# Antibody Fv design against a Chitinophaga HTH cro/C1-type domain-containing protein

Target, an HTH cro/C1-type domain-containing protein from Chitinophaga: MNTSEVVEIIRTTLELSKQEMSNLLGIPGKRYARYESGVLIPDDFFYERMETLYGINMQPPGIVFIQPEKLKPAVYEQLRRLLL

Starting Fv, with each chain numbered sequentially: VH: QVQLPESGPRLVKPSETLSLTCSVSGESISNPYDYYTWIRQHPGKGLEWIGNIYGSGDTAYSPSLKTRLTISIDTSKNQFYLRLNSATAADTAVYYCARLGVPTTIRPGSSDGKNVWGQGTTVTVSS VL: DIVMTQSPLSLPVTPGEPASISCRSSQSFPNKRSSRVIDWYLQKPGQSPQLLIYLGSRRASGVPDRFSGSGSGTYFTLKISRVEAEDVGVYYCMQLLKFPRTFGQGTKVEIK

Predicted starting complex, target first:
Amino acid sequence: MNTSEVVEIIRTTLELSKQEMSNLLGIPGKRYARYESGVLIPDDFFYERMETLYGINMQPPGIVFIQPEKLKPAVYEQLRRLLL
Amino acid sequence: QVQLPESGPRLVKPSETLSLTCSVSGESISNPYDYYTWIRQHPGKGLEWIGNIYGSGDTAYSPSLKTRLTISIDTSKNQFYLRLNSATAADTAVYYCARLGVPTTIRPGSSDGKNVWGQGTTVTVSS
Amino acid sequence: DIVMTQSPLSLPVTPGEPASISCRSSQSFPNKRSSRVIDWYLQKPGQSPQLLIYLGSRRASGVPDRFSGSGSGTYFTLKISRVEAEDVGVYYCMQLLKFPRTFGQGTKVEIK
């Protein structure tokens, strides 16, 4: 599982469009799309935003830790099955 | 160790409320990461998911039942509950409470890896 | 709702022979990890269901290695390499990709 695949799983599990996700993260839509396609490796700002907003601590190539209290319980249940 | 016996009236009249209790033993239901599930099985038919309740108090409901359905939790009694209003003969089934966890790569001490079903209780909706 | 369609619905088997049960979803599971949202249950006669296979391919505690699960996309299978008499009952697949959670209709395995 590479980083771009993990990013897509998180977005689709949150039921967000790429535009909605990029807006919430505070990242330009074109840049976000390149993270998700794998053309561009995410920077530290992206990882900090994922932790701050969703409690998801990403350490490429995988996820180390999810803070479940920052997610709806059903989203946490799903991400746990898919990523952990 | 974990057991989930269901209890409640076995006969319910049409239009009345179907109410069941799941009494949890062998673990505390206060863990916010855990969830419990109601499932039913109509006579001679397969399994139907009714809904989940999470330790946080959040619920997820089957859309076909949502308007009549309440699932609730009482952590002090270590119990969770099913209420299905306006019962009809179509609600006749065996009702199970279950803990539908599965093991994953997770932090030590997590209890959400358990899969346990109650014995099931038959509820008949008839006049 | 994701509809899970099992095949066959009835599976008479001879002890010692292999068996295969399939489950097809009405929606595609779009990534290689999506098989992890498929669990398989066995309901033996007169008993509550019990977990058999979880995360698509992992055997639950106490389940013999003659049971295996696989699949991706819309097609998932449960295989029994050598059926034994204790394997009779109804097998269900369950998807946990989306709410509502849904089961297949069941496959009744019986000795012929």
């Amino acid at each position: 599982m590479n980083t771009s695949e993990v990013v897509e799983i998180i977005r689709t599990t949150l039921e967000l469009s790429k535009q909605e996700m990029s807006n919430l993260l505070g990242i330009p839509g074109k840049r976000y799309a390149r993270y998700e396609s794998g053309v561009l490796i995410p920077d530290d700002f992206f990882y900090e935003r994922m932790e701050t907003l969703y409690g998801i601590n990403m350490q490429p190539p995988g996820i180390v830790f999810i803070q479940p209290e920052k997610l709806k319980p059903a989203v946490y249940e799903q991400l746990r099955r898919l990523l952990l | 160790q974990v057991q989930l016996p269901e209890s409640g009236p076995r006969l319910v009249k049409p239009s009345e409320t179907l109410s069941l209790t799941c009494s949890v033993s062998g673990e505390s239901i206060s863990n916010p990461y855990d969830y419990y599930t109601w499932i039913r099985q109509h006579p001679g038919k397969g399994l139907e998911w009714i809904g989940n309740i999470y330790g946080s108090g959040d619920t997820a409901y089957s859309p076909s039942l949502k308007t009549r359905l309440t699932i609730s939790i009482d952590t002090s009694k270590n119990q969770f509950y099913l209420r299905l209003n306006s019962a009809t003969a179509a609600d006749t089934a065996v009702y199970y409470c279950a803990r539908l966890g599965v093991p994953t790569t997770i932090r030590p001490g997590s209890s959400d890896g358990k899969n346990v079903w109650g014995q099931g209780t038959t509820v008949t909706v008839s006049s | 709702d994701i509809v899970m369609t099992q095949s066959p619905l009835s599976l008479p088997v001879t002890p010692g022979e292999p068996a295969s049960i399939s489950c097809r979803s009405s929606q595609s599971f779009p990534n290689k990890r999506s098989s992890r949202v498929i669990d398989w249950y066995l309901q033996k006669p007169g008993q509550s269901p019990q977990l058999l296979i979880y995360l698509g391919s992992r055997r639950a505690s106490g389940v013999p290695d003659r049971f295996s699960g696989s699949g991706s996309g819309t097609y998932f299978t449960l295989k029994i390499s050598r059926v034994e008499a204790e394997d009779v009952g109804v097998y269900y697949c369950m998807q946990l990709l989306k709410f509502p959670r849904t089961f297949g209709q069941g496959t009744k395995v019986e000795i012929k």

Every structure and outcome here was computed, and none rests on a binding measurement.

## 1. Light-chain V37L + L96V

Light-chain V37, in CDR-L1, rested against target L82. Light-chain L96, in CDR-L3, lay against target R81 and hydrogen-bonded through its backbone to target Q78. The pair was favored by the calculation and became the running best.

The longer L37 reached target Q78 and R81 as well as L82. V96 kept the R81 contact, which heavy-chain V102 now shared, although the hydrogen bonds from light-chain 96 and R101 to target Q78 disappeared. Redistributing nonpolar bulk probably improved the fit around this target helix.

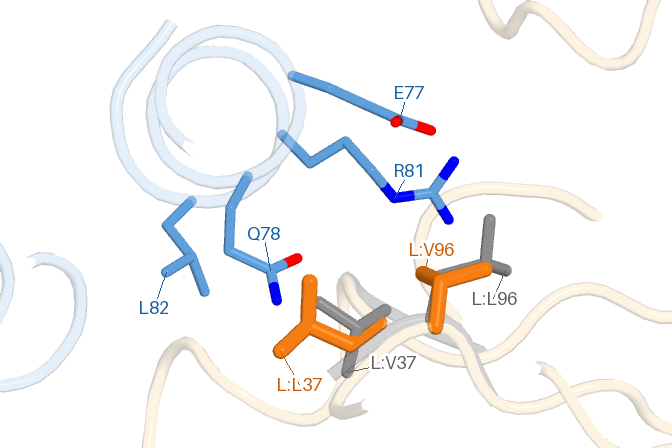
Light-chain V37L + L96V with target E77, Q78, R81 and L82; old side chains are gray, new ones orange and target residues blue. In every panel, a dashed line is a polar contact in that particular model; the text follows the consensus of the predictions, so the two can differ.

## 2. Light-chain R33I + L97Y

Light-chain R33, in CDR-L1, touched target M1, I9 and L82 and hydrogen-bonded to the L82 backbone. Light-chain L97 made a backbone hydrogen bond to target Q78. The candidate was strongly disfavored by the calculation.

Y97 preserved its bond, but I33 reached only target I9. Light-chain R36 also lost its hydrogen bonds to target R81, and light-chain R101 came close to that like-charged residue. Isoleucine lacks arginine's reach and polar tip, so CDR-L1 may have lost an anchor.

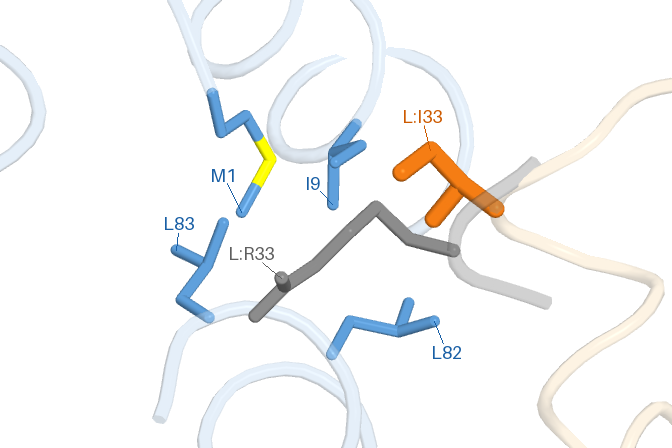
Light-chain R33I with target M1, I9, L82 and L83.

## 3. Heavy-chain Y54R + R107K

Heavy-chain Y54, in CDR-H2, sat against target P73 and hydrogen-bonded to target E77, while heavy-chain R107 had no lasting contact. The result was a large predicted loss.

The complex could not be modelled reliably, leaving no new contacts to interpret. Arginine might have paired with the glutamate, but it would not reproduce a flat ring against proline, which makes Y54R the likelier cause.

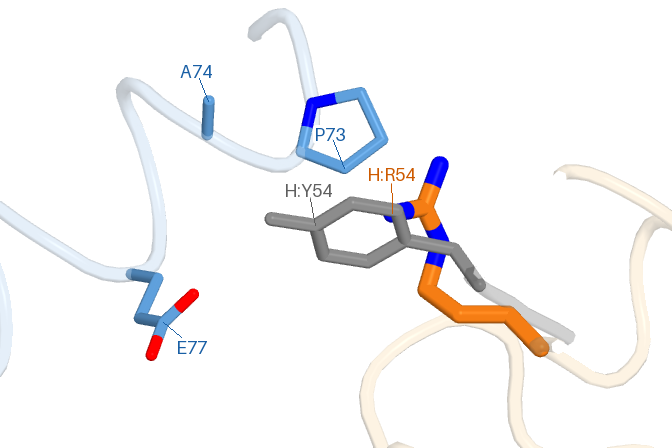
Heavy-chain Y54R with target P73, A74 and E77.

## 4. Heavy-chain Y33L + T105L

In CDR-H1, heavy-chain Y33 covered target P68, E69 and Y76 and hydrogen-bonded to the E69 backbone. Heavy-chain T105, in CDR-H3, only grazed target L84. This candidate underperformed badly in silico.

No dependable binding arrangement emerged. Proline and tyrosine make good partners for an aromatic face, so losing the ring at 33 was a plausible cause, though T105L could have contributed.

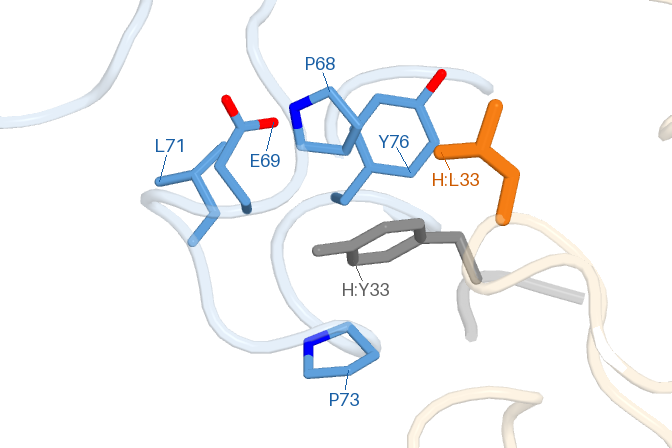
Heavy-chain Y33L with target P68, E69, L71, P73 and Y76.

## 5. Heavy-chain Y33F + A60Y + T105S

Heavy-chain Y33 again started against target P68, E69 and Y76, and T105 at the edge of target L84. Heavy-chain A60, in CDR-H2, made no consistent contact. Together the edits were computed to be favorable, and all were carried forward.

F33 retained target P68 and Y76 while giving up E69, suggesting that the ring mattered more than the hydroxyl. Y60 reached target A74, whose small side chain leaves room for a large partner, and S105 made no stable contact. The added surface at 60 may have helped, but it was not tested alone.

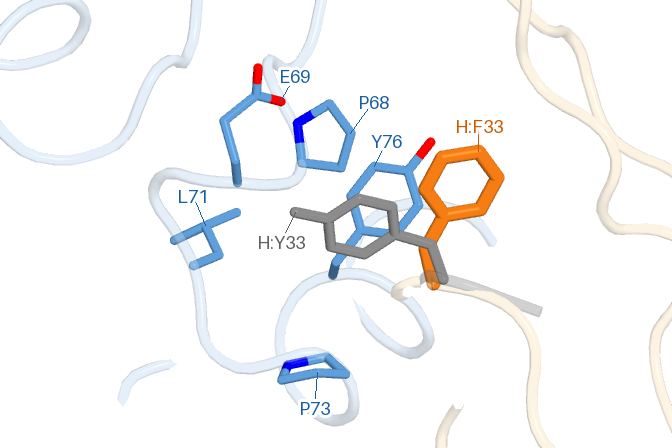
Heavy-chain Y33F with target P68, E69, L71, P73 and Y76.

## 6. Light-chain V96F + L97Q

In CDR-L3, light-chain V96 contacted target R81, and the backbone of light-chain L97 hydrogen-bonded to target Q78. The edits produced a predicted loss, so the running best stood.

Both contacts survived, and F96 added a backbone hydrogen bond to target Q78. The contacts therefore did not explain the outcome.

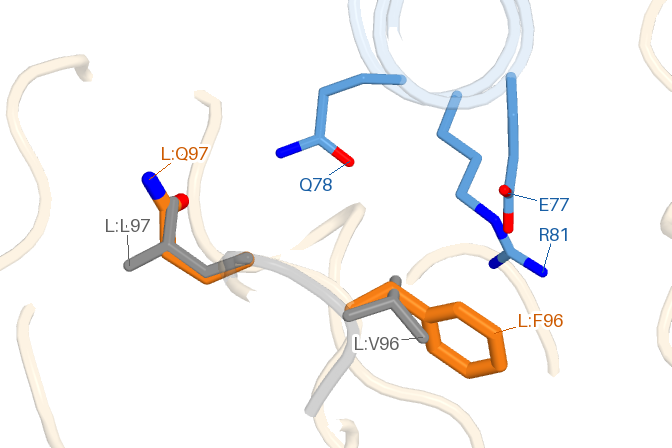
Light-chain V96F + L97Q with target E77, Q78 and R81.

## 7. Heavy-chain F33T + light-chain R36P

Heavy-chain F33 lay against target P68 and Y76. Light-chain R36, in CDR-L1, touched target R81 and made hydrogen bonds involving its own backbone and that of target R81 and L84. The combination was computed to be highly unfavorable.

The calculation found no trustworthy placement for the Fv. Either edit could have been responsible: threonine removed the aromatic face, while proline removed the arginine's hydrogen-bond donors and restricted the loop backbone.

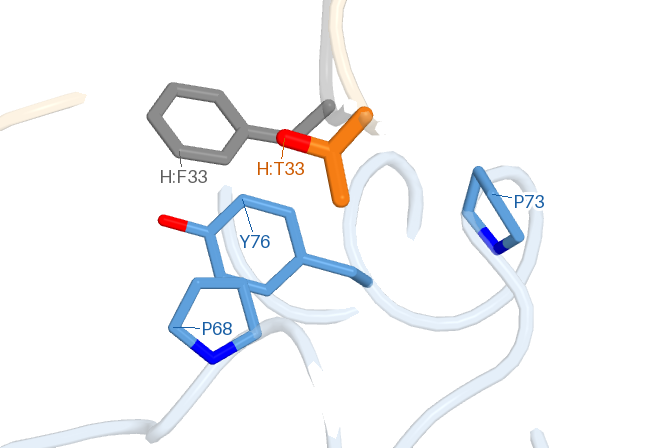
Heavy-chain F33T, laid onto the earlier design's pose, with target P68, P73 and Y76.

## 8. Heavy-chain F33W + I106Y

Heavy-chain F33 touched target P68 and Y76, whereas heavy-chain I106, in CDR-H3, had no persistent partner. The candidate outperformed the running best in silico and replaced it.

W33 kept the same partners. Y106 settled against target F65 and L84 and hydrogen-bonded to the backbone of target I66, in a strand. Heavy-chain D112 gained hydrogen bonds to target Y76 and R80, while heavy-chain T104 lost its bond to R80. Tyrosine plausibly suited a site offering nonpolar side chains beside an accessible backbone, although its effect was not separated from that of W33.

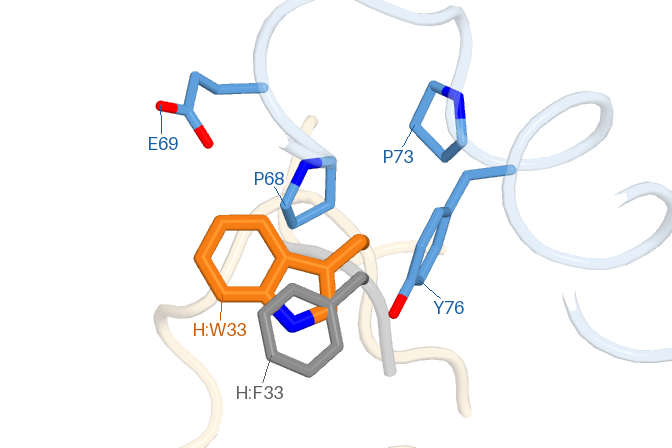
Heavy-chain F33W with target P68, E69, P73 and Y76.

## 9. Heavy-chain S56Y + light-chain L55Y + V96Y

Heavy-chain S56 brushed target P73. Light-chain L55, in CDR-L2, and V96 both pressed on target R81, with the V96 backbone by now bonded to target Q78 again. The calculation disfavored these edits by a wide margin.

The modelled complex was too uncertain to yield contacts. Tyrosines at both 55 and 96 may have overcrowded target R81, but S56Y could not be excluded.

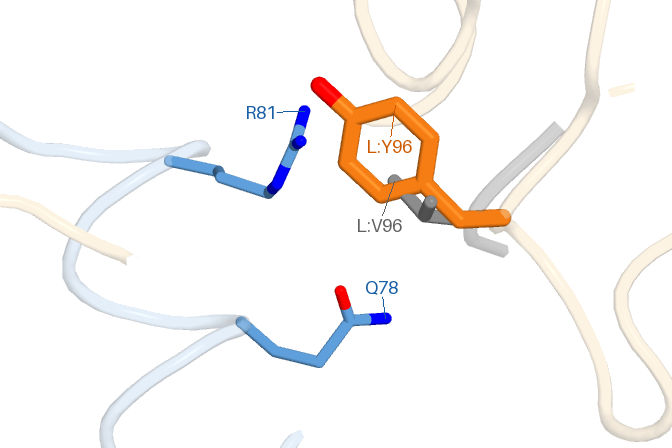
Light-chain V96Y, laid onto the earlier design's pose, with target Q78 and R81.

## 10. Heavy-chain W33Y + light-chain L37N

Heavy-chain W33 contacted target P68 and Y76, and light-chain L37 contacted target R81 and L82. This pairing underperformed in silico.

Y33 kept its partners and added target E69. N37 hydrogen-bonded to target Q78 but left R81 and L82, and several CDR-H3 contacts rearranged. The new polar bond probably failed to make up for the lost nonpolar packing.

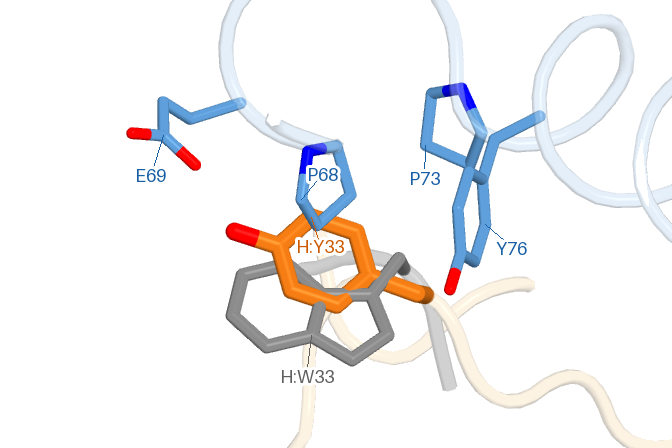
Heavy-chain W33Y with target P68, E69, P73 and Y76.

## 11. Light-chain N31I + L37W

Both edits fell in CDR-L1, where light-chain N31 skimmed target I9 and L37 lay against target R81 and L82. A large predicted loss followed.

I31 found no steady partner. W37 touched target Q78, R81 and L82, but heavy-chain V102 lost target R81, light-chain R33 lost target I9, and light-chain V96 lost its bond to target Q78. The indole may have been too bulky, making its own contacts at its neighbors' expense.

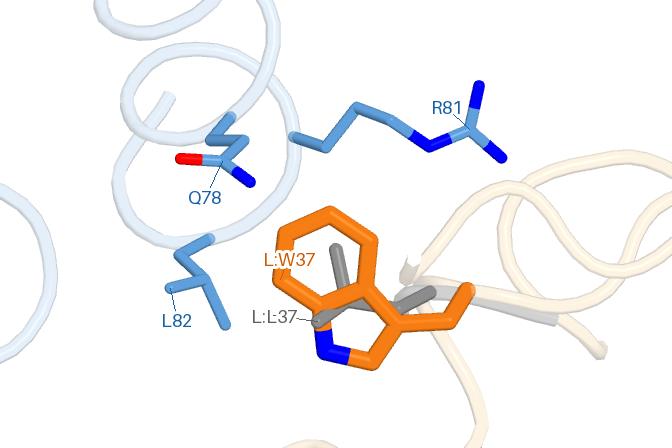
Light-chain L37W with target Q78, R81 and L82.

## 12. Heavy-chain W33F + Y35D

In CDR-H1, heavy-chain W33 covered target P68 and Y76, while Y35 touched and hydrogen-bonded to target E77. The candidate was computed to be roughly neutral and was not adopted.

F33 held the same contacts, but D35 put a negative charge near target E77. The contacts did not explain why this was tolerated. Other partners of that glutamate, heavy-chain Y54 and light-chain R101, may have sufficed.

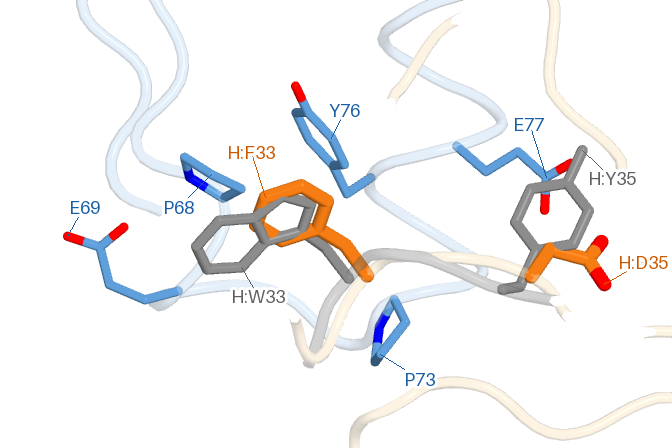
Heavy-chain W33F + Y35D with target P68, E69, P73, Y76 and E77.

## 13. Heavy-chain Y106H + light-chain N31Y

Heavy-chain Y106 rested on target F65 and L84 and bonded to the backbone of target I66. Light-chain N31 had only marginal contact with target I9. The calculation showed essentially no change, and the running best stayed.

H106 touched target F65, I66 and L84 without the hydrogen bond. Y31 reached target I9 and L82 and hydrogen-bonded to target T12, while light-chain R33 lost target I9. Gains and losses may have cancelled.

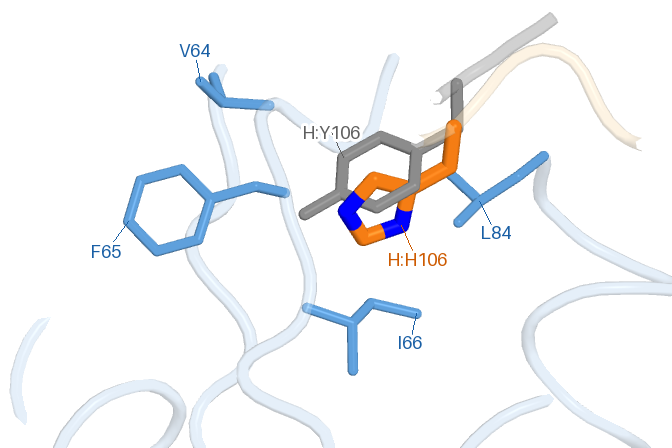
Heavy-chain Y106H with target V64, F65, I66 and L84.

## 14. Heavy-chain Y106M + D112K

Heavy-chain Y106 engaged target F65, I66 and L84. Heavy-chain D112, also in CDR-H3, formed a salt bridge and a backbone hydrogen bond with target R80 and a hydrogen bond with target Y76. The edits were computed to be unfavorable.

M106 contacted target I66, R80 and L84 but not F65, and K112 had no lasting contact. Reversing the charge opposite an arginine was a likely cost, possibly compounded by losing the ring at 106.

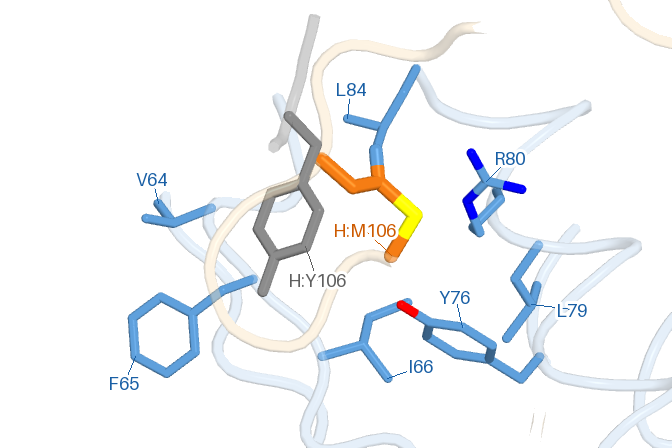
Heavy-chain Y106M with target V64, F65, I66, Y76, L79, R80 and L84.

## 15. Light-chain R36M + L55Y + V96D

Light-chain R36 hydrogen-bonded to target R81 and L84 and touched target L82. Light-chain L55 and V96 flanked target R81, and V96 bonded to target Q78 through its backbone. This candidate fell far below the running best in silico.

No reliable complex was obtained. Although aspartate could in principle pair with target R81, the edits together probably disrupted its surroundings. L55Y had also featured in candidate 9's large predicted loss, but was never isolated.

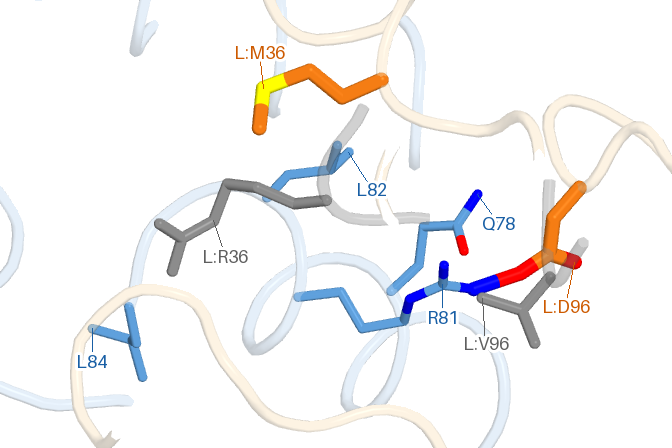
Light-chain V96D + R36M with target Q78, R81, L82 and L84.

## 16. Light-chain D39M + F99Y

Light-chain D39 formed a salt bridge with target R81, and light-chain F99, in CDR-L3, sat against target A74. The calculation strongly disfavored the pair.

M39 made only glancing contact with target R81, as did Y99 with target A74 and E77. Heavy-chain Y35 gained a hydrogen bond to target R81, but heavy-chain Y106 lost target F65 and I66. Removing the counter-charge from a closely surrounded arginine was the likelier cause, though the added hydroxyl may also have fitted poorly.

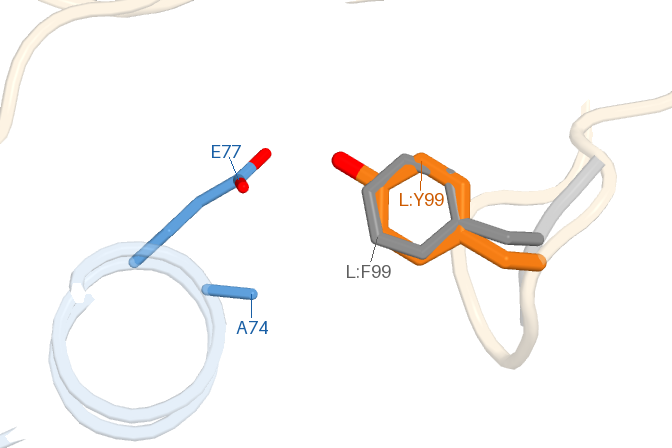
Light-chain F99Y with target A74 and E77.

## What the predictions favor for this target

Candidate 8 was the best overall, carrying heavy-chain Y33W + A60Y + T105S + I106Y and light-chain V37L + L96V. It represented a large predicted gain over the start, with moderate confidence in the modelled interface.

Final Fv: VH: QVQLPESGPRLVKPSETLSLTCSVSGESISNPWDYYTWIRQHPGKGLEWIGNIYGSGDTYYSPSLKTRLTISIDTSKNQFYLRLNSATAADTAVYYCARLGVPTSYRPGSSDGKNVWGQGTTVTVSS VL: DIVMTQSPLSLPVTPGEPASISCRSSQSFPNKRSSRLIDWYLQKPGQSPQLLIYLGSRRASGVPDRFSGSGSGTYFTLKISRVEAEDVGVYYCMQVLKFPRTFGQGTKVEIK

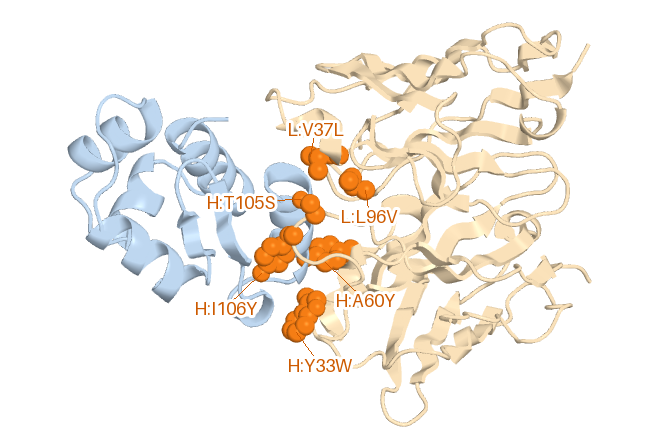
The final complex, with the target pale blue, the binder pale orange and side chains that differ from the start as orange spheres.

The modelled interface centered on the target's C-terminal stretch, from P73 to L84. Because edits always came in groups, the preferences at individual positions remain inferences.

The predictions favored acidic partners for the target's arginines: light-chain D39 for R81 and heavy-chain D112 for R80. Around target R81 and L82 they favored moderately sized aliphatic side chains, namely light-chain L37, L55 and V96. Light-chain R33 and R36 supplied reach and hydrogen bonds to the backbone at the target's end.

On the heavy-chain side, the predictions favored rings: an aromatic at 33 against target P68 and Y76, Y54 against target P73 and E77, Y60 over target A74, and tyrosine or possibly histidine at 106 against target F65 and L84. Heavy-chain Y35 appeared less essential.

The predictions argued against removing the ring at heavy-chain 33 or 54, neutralizing or reversing the acids facing target R80 and R81, replacing light-chain R33 or R36 with nonpolar residues, and putting polar or bulky aromatic side chains at the aliphatic positions around target R81.